# Designing a minibinder against a PemK-like toxin

The target is a PemK-like plasmid maintenance toxin from Pseudomonadota.

Target sequence: MLPTEPKVGWVFRYSYLWHWQHLEGREEGDKDRPALVLAIVETTEDGTPAVRVLPVTHTPPSDPGDAIEIPPATKRRLGLDDERSWIVLTESNRFVWPGPDVRPIDTETGYLGPLPPALFEEIKRRFVELARGQRHRATARSE

Starting binder: QLREREFRIFRREARRNRFGPRLLVRSRRGEERRVRVRLWRPDPDASDEERLRVDFDLFQILFPDYEAIPQ

Predicted structure:
């Protein structure tokens, strides 16, 4: 099923558009992948939630500060594969929830599950540090 | 300075609203909107100032078109 509401700190499947793909003029990602809901802003007039999401990849970061590895126990709880995975901090997608790129999965919520709270707080701290160093790119997705 | 006033608005509203601060914001074009900003899972008893500073910085970085203003 598709997740009906965005949930801060929860992981879902999503057709992420990498910044380099966006620069080539692409409007769709190559495949779905896990993604994290980092933040939500919604208007109180119409309740239209705008979200920021971070991608998960099997590609190790060249710079250790560019991504945070997901611990194996968390990967098992989320039902992810056995390959090492990182939450990338150097870019994000921005869109109005749910948009055309959220992918359905066979769970009761449409989510894979939440990150541990301590990991999510660490992601936020490192994201802020990285963004202050001007090492972050945001990509707006079609609504 | 201006950022400290904006942080005080953000902090007050975050402490009053366990699901995230409800803010009056102004866009660069002067449009005012009321928004809810959600940067954490609800835990109204656990918000401390250091965590709120990180969340405020995150709000400014992720949503730079918004400026929190007094209600």
């Amino acid at each position: 099923m598709l997740p009906t509401e965005p949930k801060v700190g929860w992981v879902f499947r999503y057709s992420y558009l990498w910044h380099w793909q966006h620069l080539e003029g692409r409007e769709e990602g190559d495949k779905d992948r896990p993604a994290l809901v980092l933040a939500i802003v919604e208007t109180t007039e119409d309740g239209t939630p705008a979200v920021r999401v971070l991608p998960v990849t099997h590609t190790p970061p060249s710079d250790p500060g560019d991504a945070i590895e997901i611990p194996p126990a968390t990967k098992r709880r989320l039902g992810l594969d056995d390959e090492r995975s990182w939450i990338v901090l150097t870019e994000s997608n921005r869109f109005v929830w749910p948009g055309p790129d959220v992918r359905p999965i066979d769970t009761e919520t449409g989510y894979l599950g939440p990150l541990p709270p301590a990991l999510f707080e660490e992601i936020k701290r490192r994201f802020v540090e990285l963004a202050r160093g001007q090492r972050h790119r945001a990509t707006a997705r079609s609504e | 300075q201006l950022r400290e006033r904006e942080f005080r608005i953000f902090r007050r509203e975050a402490r009053r609203n366990r699901f995230g601060p409800r803010l009056l914001v102004r866009s660069r074009r002067g449009e005012e909107r009321r928004v809810r900003v959600r940067l954490w899972r609800p835990d109204p008893d656990a918000s401390d100032e250091e965590r709120l500073r990180v969340d405020f910085d995150l709000f400014q970085i992720l949503f730079p078109d918004y400026e929190a203003i007094p209600q």

All structures and binding outcomes here are computed rather than measured.

## Trial 1

Problem: Are the binder mutations Arg41→Tyr and Asp57→Tyr bad news for predicted binding?

Solution: No, the news is neutral, and the starting design remains the running best. Binder loop residue 41 trades packing on target Pro117 for a glancing touch of Val8 and Phe120. In the binder's second helix, Tyr57 still packs against target Val128 and Arg132 but loses the salt bridge to the latter, which therefore seems dispensable.

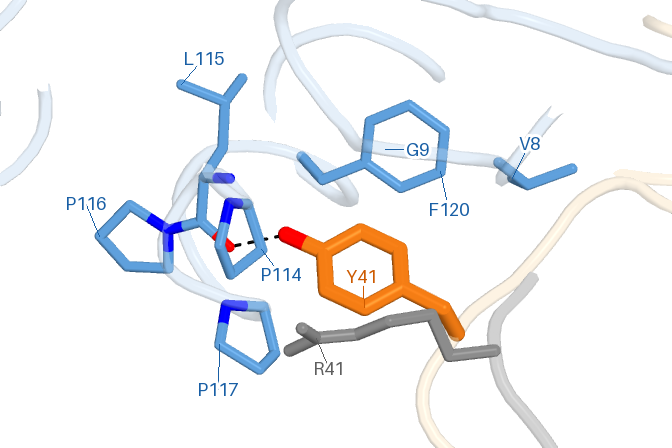
Arg41→Tyr near target Val8, Pro117 and Phe120, with the old side chain gray, the new one orange and target residues blue. The close-ups each come from a single predicted structure, whose polar contacts are dashed; the text counts only contacts that most of the models share.

## Trial 2

Problem: Would the Arg38→Val, Leu39→Phe variant bind better or worse than the running best?

Solution: Worse, by prediction, so it is dropped. In the binder's second strand, Val38 keeps the backbone hydrogen bond to target Ile40 and reaches Val8, but cannot form a salt bridge with Glu42. Binder Phe39 reproduces leucine's contacts, while Val35 and Val37 lose their packing on target Val41. Either mutation may have loosened the strand pairing.

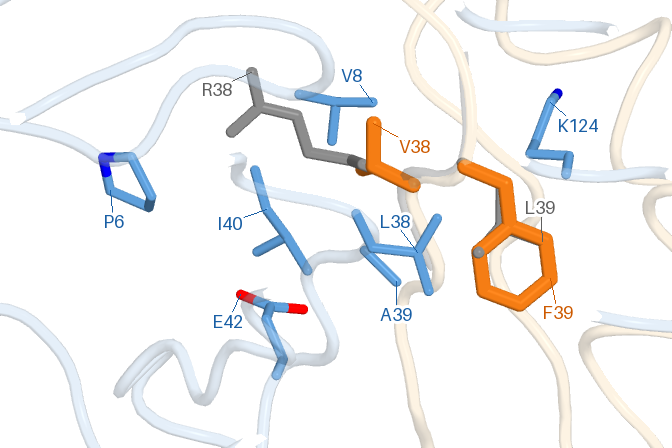
Arg38→Val and Leu39→Phe beside target Ala39, Ile40 and Glu42.

## Trial 3

Problem: If you tried Trp40→Thr and Asp43→Gly, what outcome for binding would you anticipate?

Solution: An improvement is predicted, and this variant becomes the running best. Binder loop residue Trp40 only grazes the target, whereas the small, polar threonine hydrogen-bonds to target Lys124. Binder Leu58 also gains packing on target Leu38. Binder position 43 makes no lasting contact either way, though glycine could ease the loop's turn. Neither mutation can be credited alone.

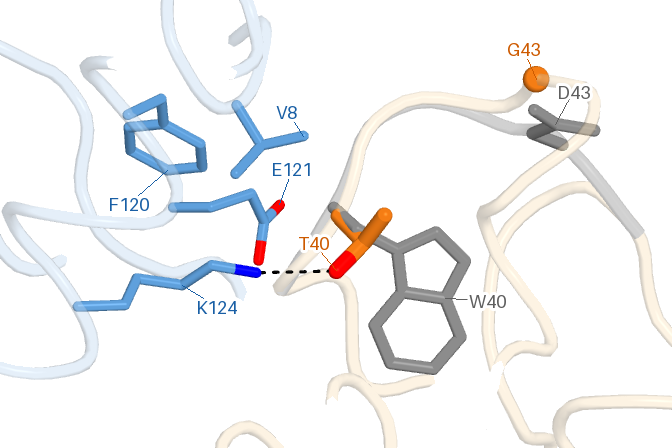
Trp40→Thr and Asp43→Gly, with target Val8, Phe120, Glu121 and Lys124.

## Trial 4

Problem: Could you tell me whether Arg22→Trp and Arg34→Val improve affinity?

Solution: No, predicted affinity is steady, and neither is kept. Trp22, in the binder's first strand, gains packing on target Thr43 and Thr44. Binder Val34 still rests on target Thr44 but loses the backbone hydrogen bonds to it. Gain and loss may cancel.

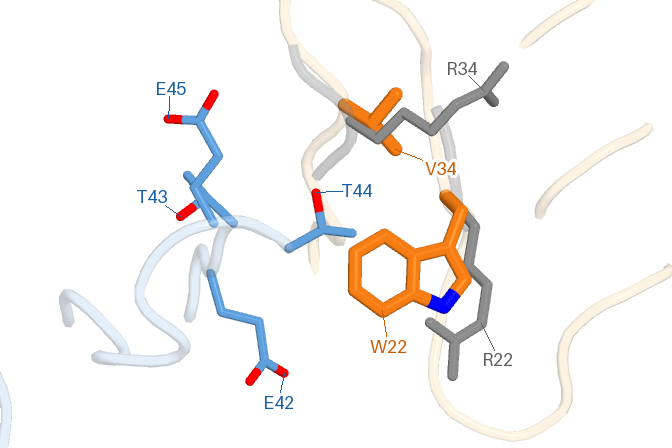
Arg22→Trp and Arg34→Val near target Thr43 and Thr44.

## Trial 5

Problem: Do Asp57→Glu and Leu62→Gln spell trouble for binding?

Solution: Yes, predicted binding suffers badly, with no reliable bound arrangement, and the pair is discarded. Binder Leu62 normally packs against target Leu38, Arg52 and Phe127, a largely greasy site that probably suits polar glutamine poorly. Binder Glu57 keeps its charge at a position that tolerates tyrosine, making it the less likely cause.

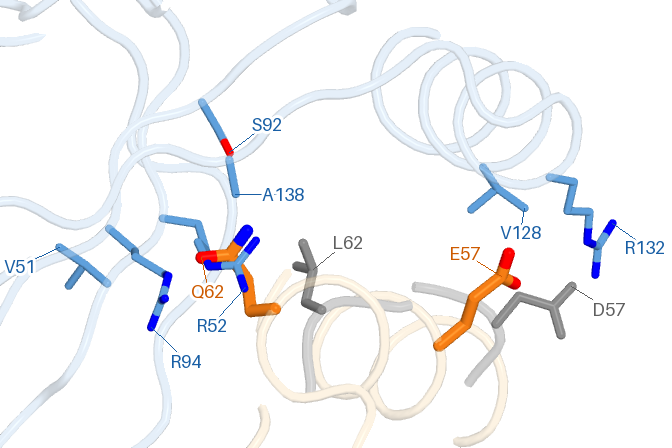
Asp57→Glu and Leu62→Gln laid onto the running best's pose, near target Arg52, Val128 and Arg132.

## Trial 6

Problem: Would a variant with Val37→Ala, Pro44→Thr and Val54→Arg bind better or worse than the running best?

Solution: Neither; the prediction is about the same, so nothing changes. Binder Ala37 largely loses its hold on target Val41, though binder Phe59 now packs there, and binder Thr44 only brushes target Glu121. Binder Arg54 retains packing on target Lys124 and Arg125 and forms a salt bridge with Glu121, a gain perhaps offset by repulsion from Arg125.

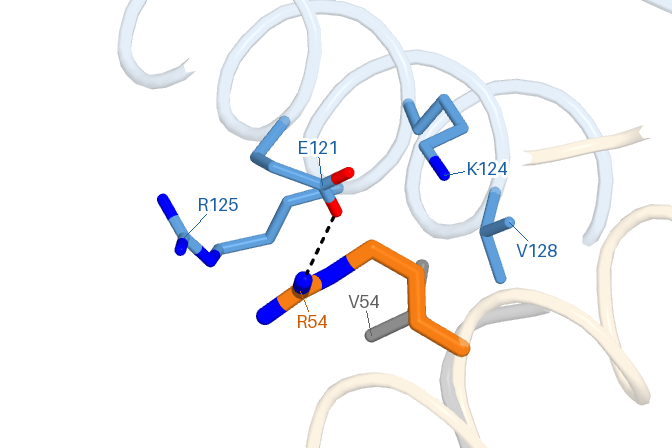
Val54→Arg among target Glu121, Lys124 and Arg125.

## Trial 7

Problem: What would you expect from Arg41→Gly together with Val54→Thr?

Solution: Essentially no change in predicted binding, and the running best stands. Binder Gly41 gives up arginine's packing on target Val8 and Pro117 and its hydrogen bond to the Leu115 backbone. Binder Thr40 loses its hydrogen bond too, but neighboring Pro42 settles against target Gly9 and Pro114, perhaps compensating. Binder Thr54, shaped like valine, preserves the same packing.

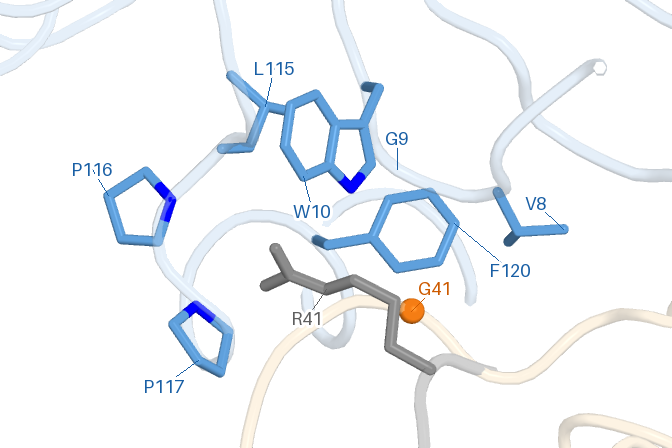
Arg41→Gly near target Val8, Gly9, Leu115 and Pro117.

## Trial 8

Problem: Do Arg38→Tyr and Arg51→Thr improve affinity for the target?

Solution: No, computed affinity holds level, and they are not adopted. Binder Tyr38 keeps the strand pairing, packs on target Val8, Ile40 and Glu42, and replaces the Glu42 salt bridge with a hydrogen bond. Binder Arg36 also loses its bridge to target Glu42, and the short binder Thr51 hardly reaches target Glu121. These charge pairs appear replaceable.

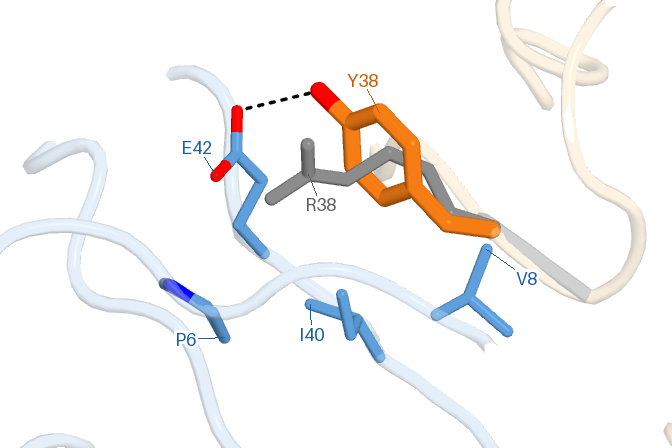
Arg38→Tyr beside target Val8, Ile40 and Glu42.

## Trial 9

Problem: Are Arg36→Lys and Tyr66→Glu bad news for binding?

Solution: No, the prediction is neutral, leaving the running best in place. Binder Lys36, also long and positive, keeps the backbone hydrogen bond, packing and salt bridge with target Glu42. Tyr66, in the binder's third strand, only skims target Val41, so little is lost when glutamate makes no stable contact.

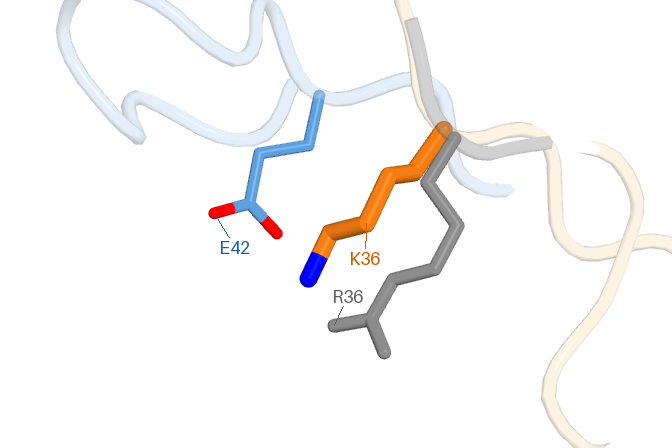
Arg36→Lys next to target Glu42.

## Trial 10

Problem: Would the Arg33→His, Ile61→Leu variant bind better or worse than the running best?

Solution: About the same in the model, so it is set aside. Binder position 33 loses only a faint contact with target Thr43. On the binder's second helix, Leu61 keeps isoleucine's hydrophobic packing against target Val128 and Ala131 and adds Arg132, without evident benefit.

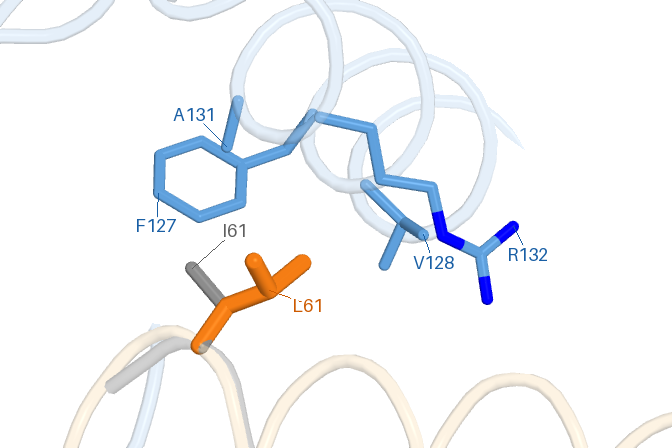
Ile61→Leu facing target Val128, Ala131 and Arg132.

## Trial 11

Problem: If you combined Arg34→Ala, Arg41→Phe and Leu58→Trp, what would you anticipate?

Solution: A steep decline in predicted binding; none is retained. Binder Ala34 preserves every contact with target Thr44, while binder Phe41 keeps only target Pro117. Binder Trp58 still meets target Leu38, Lys124 and Phe127 but loses Val128, and the binder's Arg36 salt bridge and Thr40 hydrogen bond disappear. Tryptophan may fit this central site poorly, though it is not tested alone.

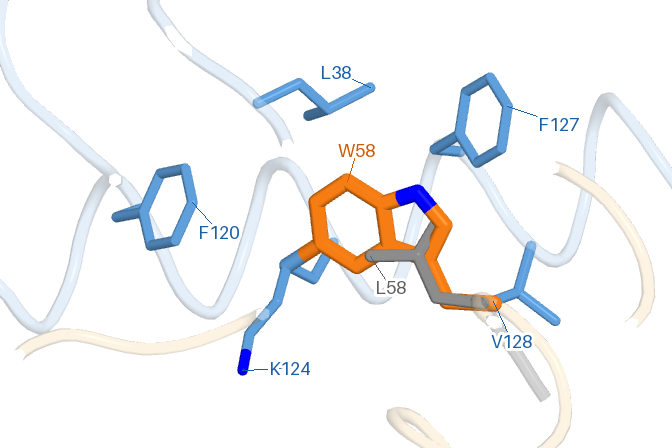
Leu58→Trp among target Leu38, Lys124, Phe127 and Val128.

## Trial 12

Problem: Can you tell me whether Val35→Ala and Leu62→Met improve affinity?

Solution: No, predicted affinity drops sharply and no dependable complex emerges, so both are discarded. Alanine shortens binder strand residue 35, which packs on target Val41 and Thr43. Methionine keeps binder position 62 hydrophobic but lacks leucine's branching. Shape may matter there as well as greasiness, although either mutation could be responsible.

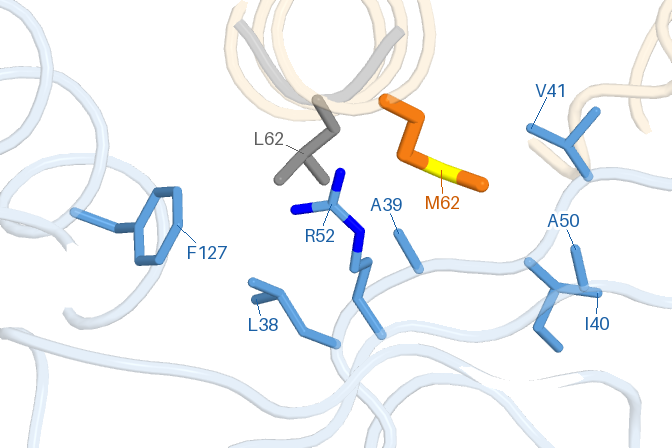
Leu62→Met laid onto the running best's pose, near target Leu38, Arg52 and Phe127.

## Trial 13

Problem: Would Arg33→Pro and Phe63→Ile hurt binding?

Solution: Yes, predicted binding suffers greatly, the binder's placement becomes uncertain, and the variant is dropped. Binder position 33 tolerates histidine, but proline lacks a backbone NH and could distort the strand. Isoleucine removes the ring with which binder loop residue Phe63 covers target Val41. The two effects cannot be separated.

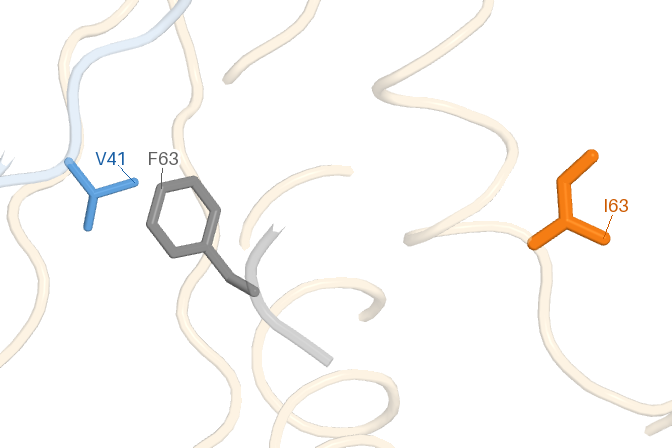
Phe63→Ile laid onto the running best's pose, beside target Val41.

## Trial 14

Problem: Would a variant with Arg34→Tyr, Arg41→Met and Asp55→Gly bind better or worse than the running best?

Solution: Much worse in the prediction, with no trustworthy docked structure, so it is rejected. Binder Asp55 forms a salt bridge with target Lys124; glycine removes that charge and may weaken the binder's helix. Binder positions 34 and 41, which contact target Thr44 and Pro117 respectively, tolerate some other substitutions. Gly55 is thus a plausible but unproven cause.

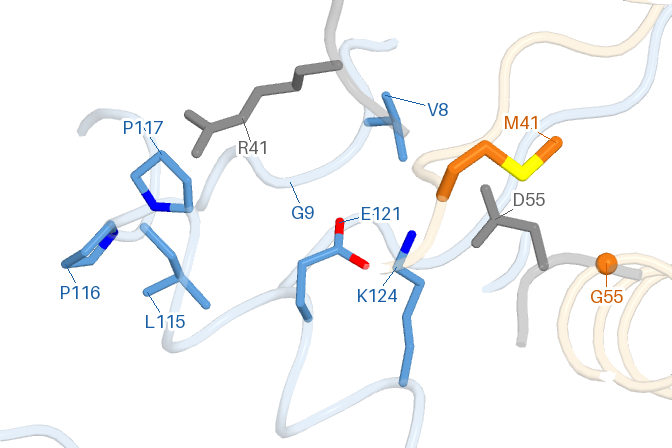
Arg41→Met and Asp55→Gly laid onto the running best's pose, with target Pro117, Glu121 and Lys124.

## Trial 15

Problem: What outcome would you anticipate from Arg36→Tyr, Arg51→Trp and Leu58→Phe?

Solution: A large predicted decline, and the running best stays. Binder Tyr36 and Trp51 still pack on target Glu42 and Glu121 respectively, but lose their salt bridges. Binder Phe58 trades target Lys124 for Ala39, and binder Leu62 loses its backbone hydrogen bond to target Arg52. Since both bridges vanish harmlessly in trial 8, suspicion falls again on a ring at binder position 58.

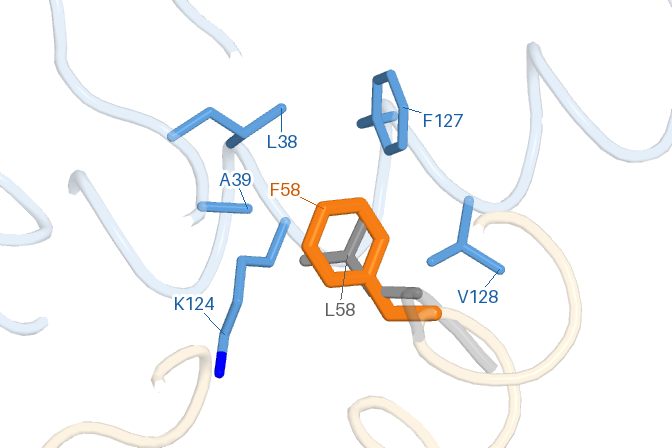
Leu58→Phe among target Leu38, Ala39, Lys124 and Phe127.

## Trial 16

Problem: Do Arg34→Gln, Arg41→Lys and Phe63→Tyr improve affinity?

Solution: No, predicted affinity falls steeply, no convincing bound structure forms, and none is kept. The mutations alter the binder's contacts with target Thr44, Pro117 and Val41 respectively, yet all are chemically mild. The new hydroxyl at binder position 63 might sit poorly against hydrophobic target Val41, but the contacts do not settle the cause.

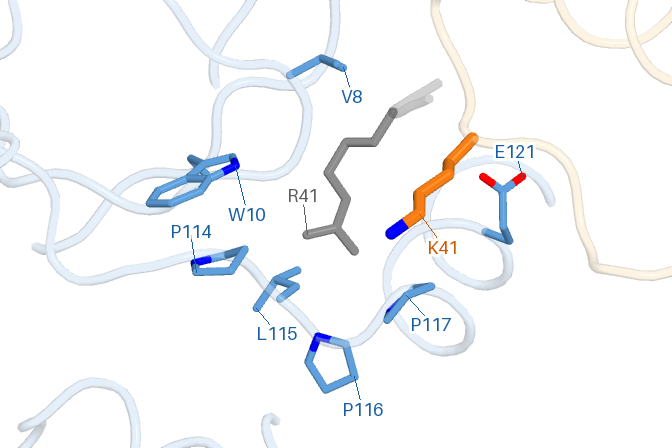
Arg41→Lys laid onto the running best's pose, near target Val8, Leu115 and Pro117.

## Trial 17

Problem: Are Phe7→Tyr, Arg41→Gly and Ile61→Val bad news for binding?

Solution: No, good news: predicted binding rises, and this becomes the running best. The smaller binder Val61 keeps target Val128 and Ala131 and adds Phe127, perhaps by letting the helix sit closer. With Gly41, binder Pro42 again packs on target Gly9 and Pro114, and binder Thr40 loses its hydrogen bond. Tyr7, in the binder's first helix, makes no persistent target contact. The similar loop change is neutral in trial 7, so credit belongs to the combination.

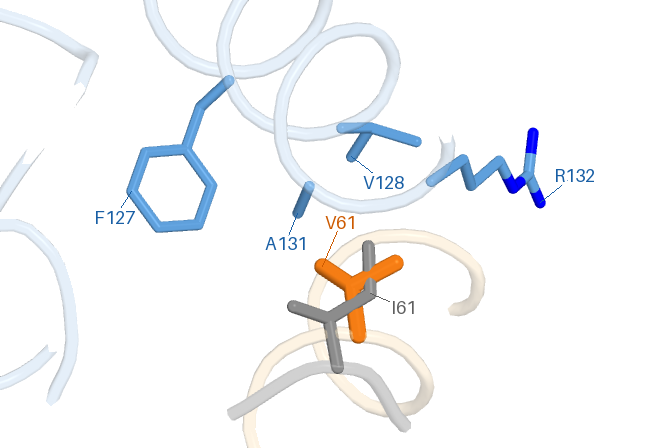
Ile61→Val facing target Phe127, Val128 and Ala131.

## Trial 18

Problem: Would the Leu58→Ala, Leu62→Phe variant bind better or worse than the running best?

Solution: Far worse, as modelled, so it is discarded. Binder Ala58 loses packing on target Leu38, Lys124 and Phe127 and scarcely reaches Val128. Binder Phe62 spreads onto target Leu38 and Ala39 but loses the backbone hydrogen bond to Arg52. Extra bulk one helical turn away apparently cannot replace the missing leucine.

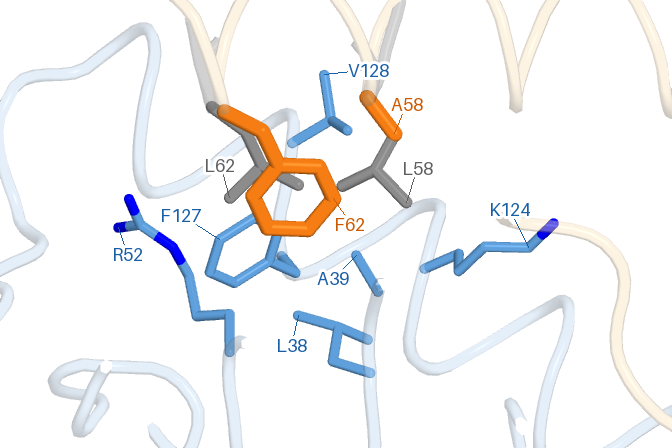
Leu58→Ala and Leu62→Phe near target Leu38, Arg52, Phe127 and Val128.

## Trial 19

Problem: If you tried Leu39→Phe and Phe63→Lys, what would you expect?

Solution: A decline in predicted binding, and neither is carried forward. Binder Phe39 keeps its packing on target Ala39 and its backbone hydrogen bond to Lys124, while the charged binder Lys63 abandons target Val41. That lost hydrophobic contact is a likely cause, though Phe39 also accompanies the decline in trial 2.

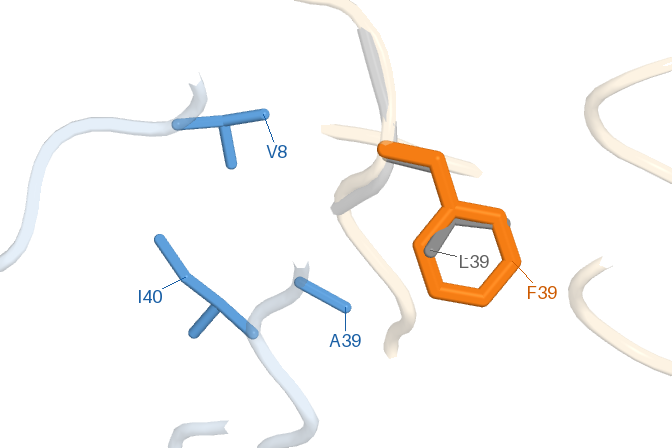
Leu39→Phe beside target Val8, Ala39 and Ile40.

## The final design

The best design overall comes from trial 17 and carries Phe7→Tyr, Trp40→Thr, Arg41→Gly, Asp43→Gly and Ile61→Val. It is predicted to bind better than the starting design, with a confidently modelled interface.

Final binder: QLREREYRIFRREARRNRFGPRLLVRSRRGEERRVRVRLTGPGPDASDEERLRVDFDLFQVLFPDYEAIPQ

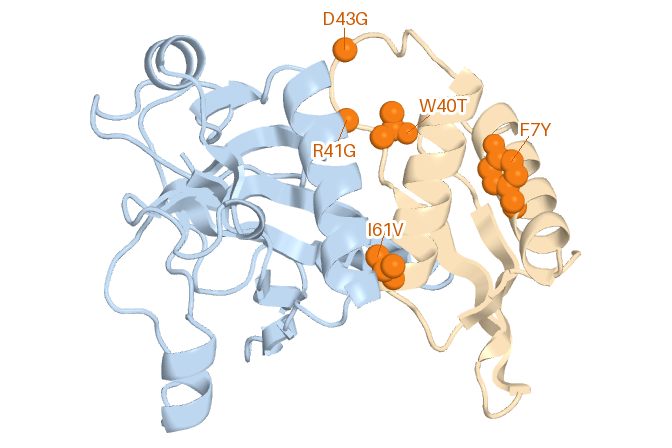
The whole final complex, with the target pale blue, the binder pale orange and side chains that differ from the start as orange spheres.

## What the predictions favor

The predictions favor a binder strand whose residues 34, 36 and 38 pair through the backbone with target Thr44, Glu42 and Ile40. Hydrophobic binder residues Val35, Val37 and Phe63 cover target Val41, and Leu39 rests on target Ala39.

They also favor a helix presenting aliphatic side chains to target Leu38, Phe127, Val128 and Ala131: leucines at binder positions 58 and 62, and valine at 61, where isoleucine and leucine also fit. Binder Asp55 is worth keeping opposite target Lys124, whereas the salt bridges from binder positions 36, 38, 51 and 57 look individually optional. In the connecting loop, small residues at binder positions 40, 41 and 43 accompany the gains, with Pro42 resting on target Gly9 and Pro114.

Every variant that replaces binder Leu58, Leu62 or Phe63 fares worse, as do those with Pro33, Ala35, Phe39 or Gly55. The predictions argue for avoiding these changes, though each is tested only alongside other mutations.